Side-chain substitutions in a nanobody against a YgiT-type zinc finger protein

The target is a YgiT-type zinc finger protein from Pseudomonas, or possibly one domain of it: MNCLICVGVAERIQCHGPWEERDCPECGRYRVSDELLLTLMDQGQIFDVIKTRNWLESQRKEGVTPSIEVHEALLLL

The starting nanobody, numbered sequentially and not by an antibody scheme, is: QVQLQESGGGLVQAGGSLRLSCAASGYIFGLYITGWYRQAPGKEREFVAAIFTNGRIKYADSVKGRFTISRDNAKNTVYLQMNSLKPEDTAVYYCAALHLGYGIKAYWGQGTQVTVSS

Computed backbone of the complex, before any changes:
């Protein structure tokens, strides 16, 4: 499975909530909400890799997987 | 690549029903969301309904109770059953899908016209 941010090989973490989760060697472990994914489908947009990685690092706390919501997305174009 | 082909549009009287189909072909492994948008003349495209791979479904408030989205995985086809149609439902209906297999990639069909006469 590929990372949703950088498109590199990543592990998909199975979940039952309204999000997709990945563990990426380059971007780390993160969630992307279903609402954000729906918004990206509507707008045809993709993440800014560098900005998104920096944001994820700023959000990391022990035992907490950062989750990207619609208002936090850092997108190209 | 993924191709989406809509069908089932047409002219119908108010109160009537139509069923739209969206057949997906190509590299369909990795499709996560498939859904419907519509655009009426002079208006912005608006969300109608979507179905997620996990079976979760979302509807726009304006169509709840009248429209039903469903999926046939054997045919790689998503359906929109539209009941109790109103003139306000007149629009070009677009199938859209989100593919997560190679990062995030959205695909759109060419659209199918639905016209609801009073």
């Amino acid at each position: 499975m590929n990372c949703l941010i950088c498109v590199g090989v990543a592990e998909r973490i199975q979940c039952h909530g309204p999000w997709e989760e990945r563990d990426c060697p380059e971007c780390g472990r993160y969630r992307v909400s279903d609402e954000l994914l729906l918004t990206l489908m509507d707008q045809g947009q993709i993440f800014d890799v560098i900005k998104t990685r920096n944001w994820l690092e700023s959000q990391r706390k022990e035992g907490v997987t950062p989750s990207i919501e619609v208002h936090e997305a850092l997108l190209l174009l | 690549q993924v191709q989406l082909q809509e069908s089932g549009g047409g002219l119908v009287q108010a109160g009537g029903s139509l069923r739209l189909s969206c057949a997906a072909s190509g590299y369909i492994f990795g499709l996560y969301i498939t859904g419907w948008y519509r655009q009426a003349p002079g208006k912005e495209r608006e969300f109608v309904a979507a179905i997620f791979t996990n079976g979760r479904i979302k509807y726009a408030d304006s169509v709840k109770g009248r429209f039903t989205i469903s999926r046939d995985n054997a045919k790689n086809t998503v359906y929109l059953q539209m009941n109790s149609l109103k003139p306000e439902d007149t629009a070009v209906y677009y199938c859209a899908a989100l593919h997560l297999g190679y990062g995030i990639k959205a695909y759109w069909g060419q659209g199918t016209q639905v016209t609801v006469s009073s």

All structures and outcomes here come from computation, and no affinity has been measured.

The first mutant is L100F, in CDR3, where the binder's leucine rests against target L4, E20 and L37. The substitution is predicted to be harmful. Phenylalanine keeps only L4, and binder L98 loses target L37 too. A flat ring probably fits this spot less well than a branched aliphatic chain.

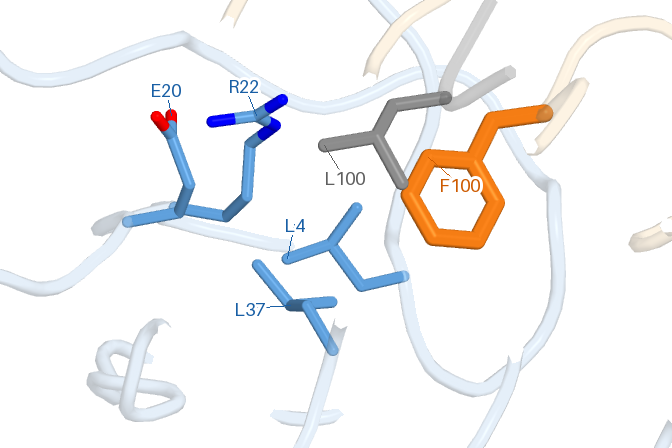
L100F is shown near target L4, E20, R22 and L37, with the old side chain gray, the new one orange and target residues blue. Only one of the repeated predictions is pictured each time, with dashes for its possible hydrogen bonds; the text follows the consensus of the predictions, so the two can differ.

L100Y replaces the same leucine with an aromatic that can hydrogen-bond. It is also predicted to be harmful. Tyrosine leaves the old partners to hydrogen-bond with target N2 and lie against V7, while binder I104 loses target L40 and F47. The new bond apparently cannot repay the lost packing.

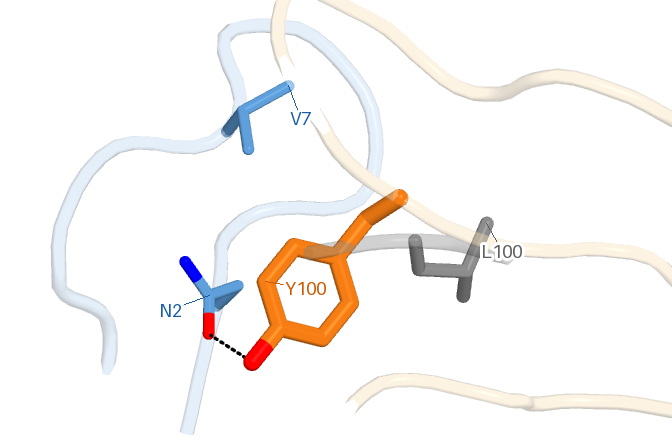
L100Y is shown with target N2 and V7, the old binder superimposed on the new pose.

L98W enlarges a CDR3 residue that touches L37 and M41 on a target helix. The prediction is that this is harmful. Tryptophan keeps only M41, and binder Y32 and I33 lose contacts as well, suggesting that its bulk unsettles the neighbours.

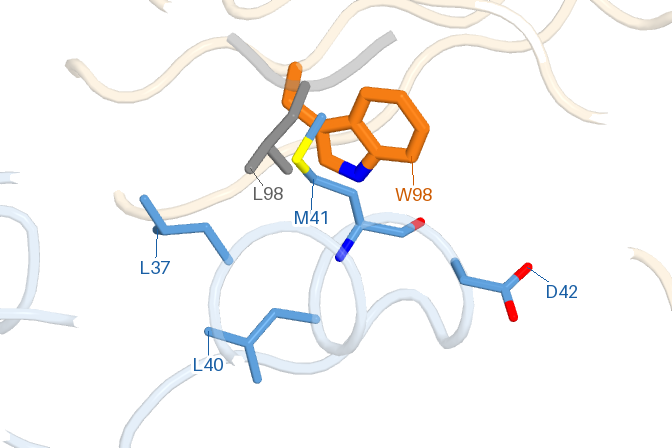
L98W is shown with target L37, L40, M41 and D42.

In CDR2, F52K puts a positive charge where phenylalanine lies against target D34. This mutant is predicted to be harmful. Lysine forms salt bridges with target E20 and D34, but binder R56 loses its own bridge to D34. The new charge may partly duplicate an existing interaction while giving up the ring's surface.

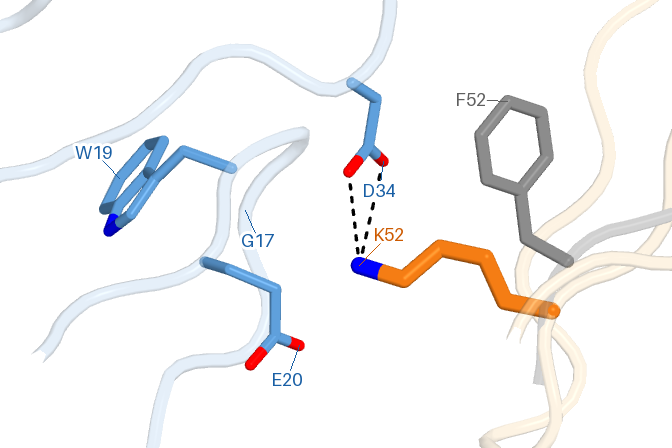
F52K is shown with target G17, W19, E20 and D34.

The next mutant combines A96S and L98F in CDR3. Both old residues contact target M41, and L98 also meets L37. Together they are predicted to be harmful. Serine only grazes M41, and phenylalanine covers L40 and M41 but not L37. Either added polarity or added bulk could be responsible.

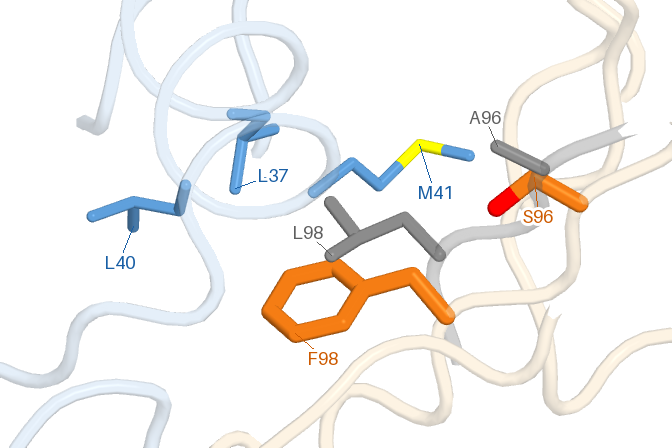
L98F and A96S are shown with target L37, L40 and M41.

F52R offers target D34 an arginine in place of the ring resting on it. A harmful effect is predicted. Arginine makes a salt bridge to D34 and a hydrogen bond to the backbone of target W19. As with lysine, attractive polar contacts seem a poor trade for phenylalanine.

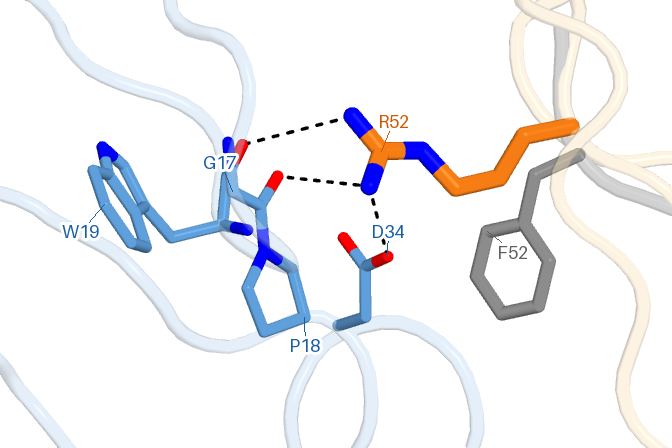
F52R is shown with target G17, P18, W19 and D34.

N54S in CDR2 comes with G103T in CDR3. The asparagine only brushes target G17, and the glycine lightly meets target N2, C3, L4 and V7. The pair is predicted to be helpful, and both are carried forward in the running best. Serine has no stable partner, and threonine just grazes target V7 and I46. Elsewhere, binder Y32 gains target L4, F52 gains E20, and Y37 bonds to the L38 backbone, while some hydrophobic contacts disappear. The contacts give no clear explanation, and neither substitution can be credited alone.

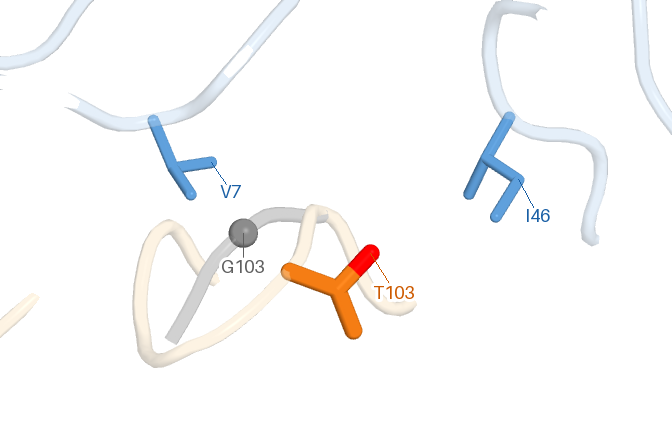
G103T is shown with target V7 and I46, the old binder superimposed on the new pose.

A96S now appears with L98T. In the running best, A96 skims target M41 and L98 sits against it. This combination is predicted to be very harmful. No reliable binding pose emerges, so there are no new contacts to read. Two small polar residues plausibly make a poor cover for methionine.

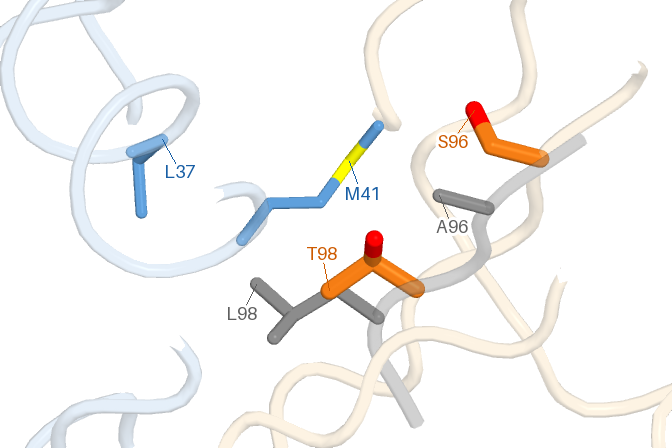
L98T and A96S are shown with target L37 and M41.

Next, K58Y changes a CDR2 lysine lying against target D34 and L38, and A106S changes a CDR3 alanine against target M41. The mutant is predicted to be harmless, with no real gain, and is not kept. Tyrosine adds a hydrogen bond to D34 and serine adds one to the M41 backbone, with the packing at both positions retained. Losses elsewhere may offset these bonds, or the substitutions may offset each other.

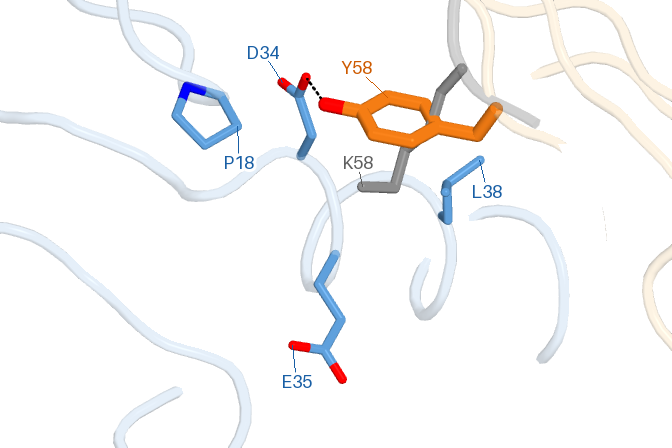
K58Y is shown with target P18, D34, E35 and L38.

A97I enlarges a CDR3 alanine that hardly reaches target M41. It is predicted to be very harmful. Isoleucine finds no lasting target contact, and binder Y32 loses target L4 and E20. This position usually faces into a nanobody's own structure, so the larger side chain may displace the loops.

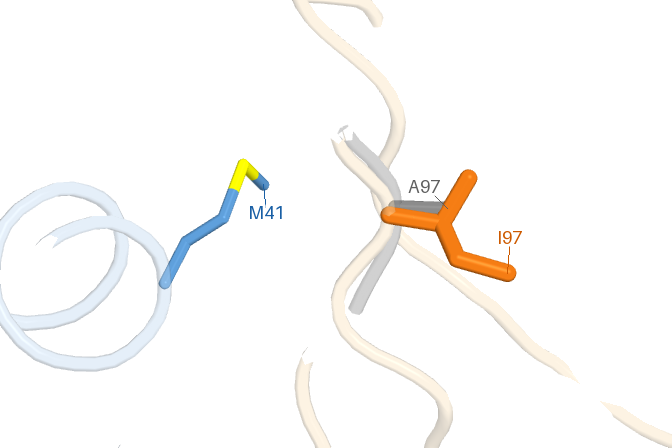
A97I is shown with target M41.

Y32V shrinks a CDR1 tyrosine that touches target L4, E20 and L37 and hydrogen-bonds to E20. The substitution is predicted to be helpful and joins the running best. Valine merely brushes L4, but binder I33 gains target L38, and binder F52 gains L37 and L38. Removing the ring may let these neighbours settle onto the helix. A residue with many contacts is not necessarily the best one for its position.

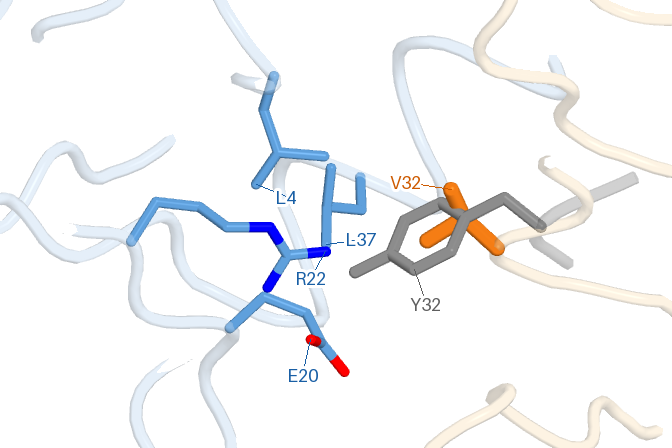
Y32V is shown with target L4, E20, R22 and L37.

T53V in CDR2 is paired with Y102G in CDR3, where the old residues only graze target M1 and V7, respectively. The prediction is harmless but no better, so the running best stands. Valine lightly meets target R12 and E20, and glycine stays near V7. Both positions appear peripheral.

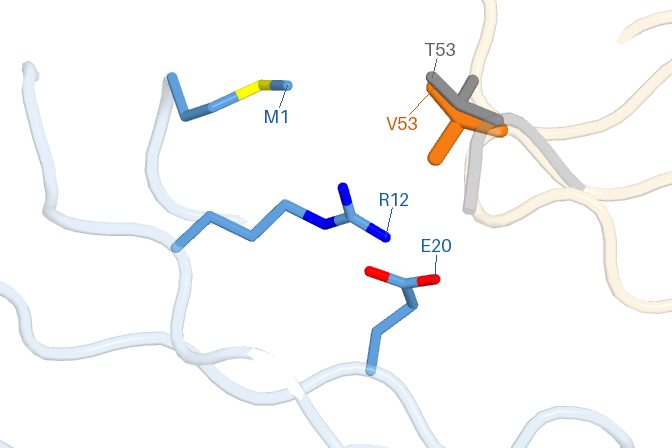
T53V is shown with target M1, R12 and E20.

K58Y returns alone, at a lysine that now contacts only target L38. Here it is predicted to be helpful and is carried forward. Tyrosine lies against L38 and D34 and hydrogen-bonds to D34, while binder S54 gains a hydrogen bond to target E20. A ring with a hydroxyl probably suits this boundary between hydrophobic and acidic surface. The earlier neutral result could reflect either the accompanying A106S or the different background, which still had Y32.

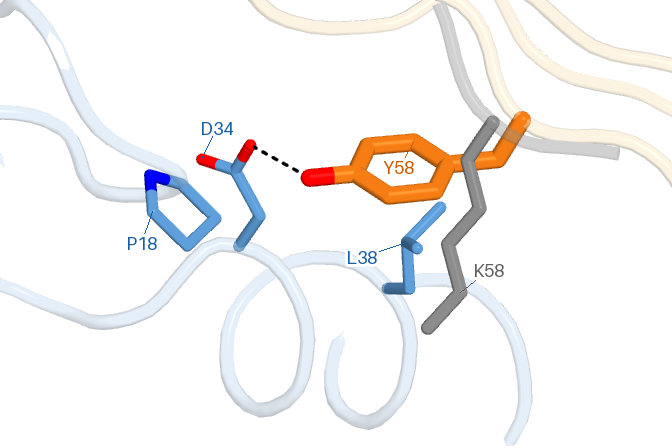
K58Y is shown with target P18, D34 and L38.

L98P replaces a leucine that now spans target L37, L40 and M41. This is predicted to be very harmful. Proline retains only M41. It probably lacks the reach of leucine, and its constrained backbone may also distort CDR3.

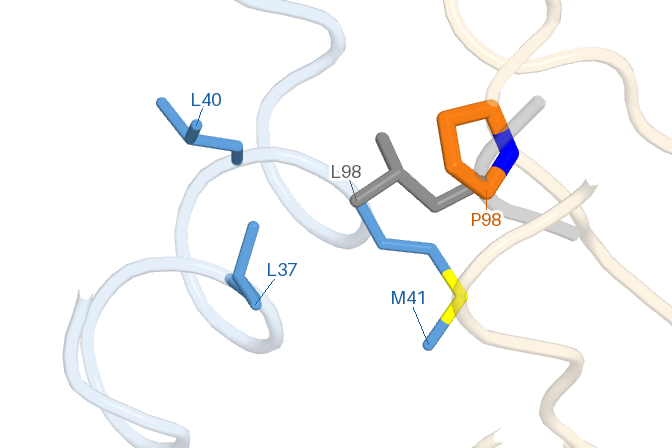
L98P is shown with target L37, L40 and M41.

F52I swaps the ring, by now touching target E20, D34, L37 and L38, for a branched hydrophobic chain. The predicted effect is harmful. Isoleucine keeps the acidic residues but misses both leucines. Taken with lysine and arginine, this suggests that the ring's shape matters beyond hydrophobicity or charge.

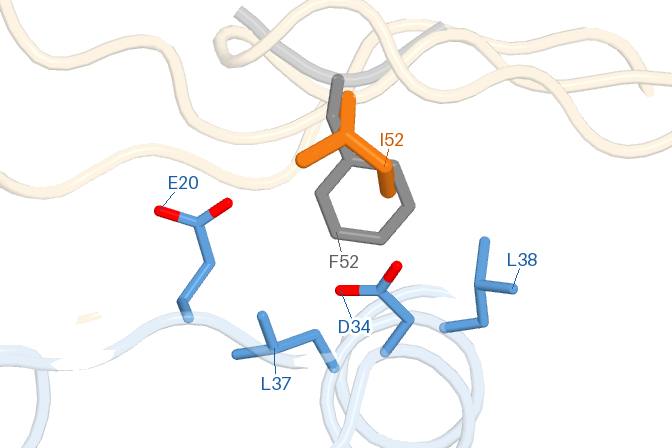
F52I is shown with target E20, D34, L37 and L38.

A106F puts a ring where the binder's alanine meets target M41. The mutant is predicted to be harmful. Phenylalanine keeps M41 and adds target L40, G44, Q45 and I46, but binder A96 loses M41 and L98 loses L37 and L40. The ring seems to win its contacts by prying its neighbours off the helix.

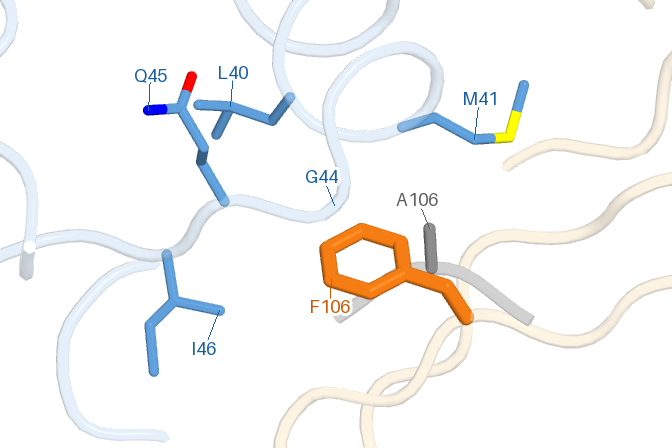
A106F is shown with target L40, M41, G44, Q45 and I46.

The best design overall carries Y32V, N54S, K58Y and G103T. It is predicted to be much better than the start, with a confidently modelled interface: QVQLQESGGGLVQAGGSLRLSCAASGYIFGLVITGWYRQAPGKEREFVAAIFTSGRIYYADSVKGRFTISRDNAKNTVYLQMNSLKPEDTAVYYCAALHLGYTIKAYWGQGTQVTVSS

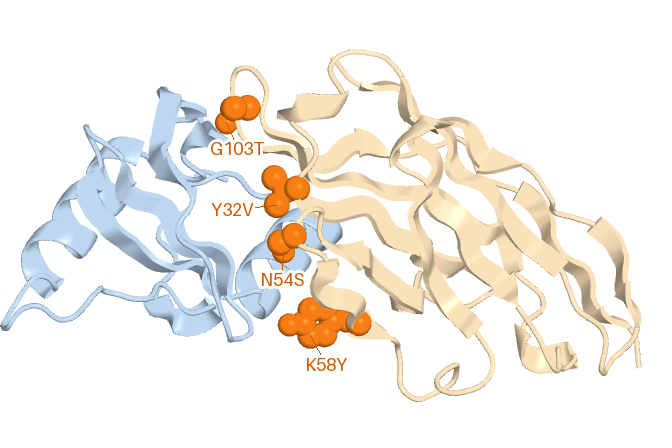
The final complex is shown with the target pale blue, the binder pale orange and side chains that differ from the start as orange spheres.

The predictions favor a close hydrophobic fit over target L37, L38, L40 and M41. Binder I33 and L98 supply aliphatic cover, alongside small alanines at 96 and 106, while framework Y37 meets target M41 and D42 and R45 bonds to the D42 backbone. Binder L100 and I104 cover target L4. Where the leucines border acidic D34 and E20, the predictions favor phenylalanine at binder position 52 and tyrosine at 58, with S54 and R56 providing polar contacts. At 32 they prefer valine to tyrosine.

They disfavor aromatic rings at binder positions 98, 100 and 106, proline at 98, small polar residues at 96 and 98 together, isoleucine at 97, and a positive charge or isoleucine at 52. An extra contact seems worth having only when it leaves the surrounding fit intact.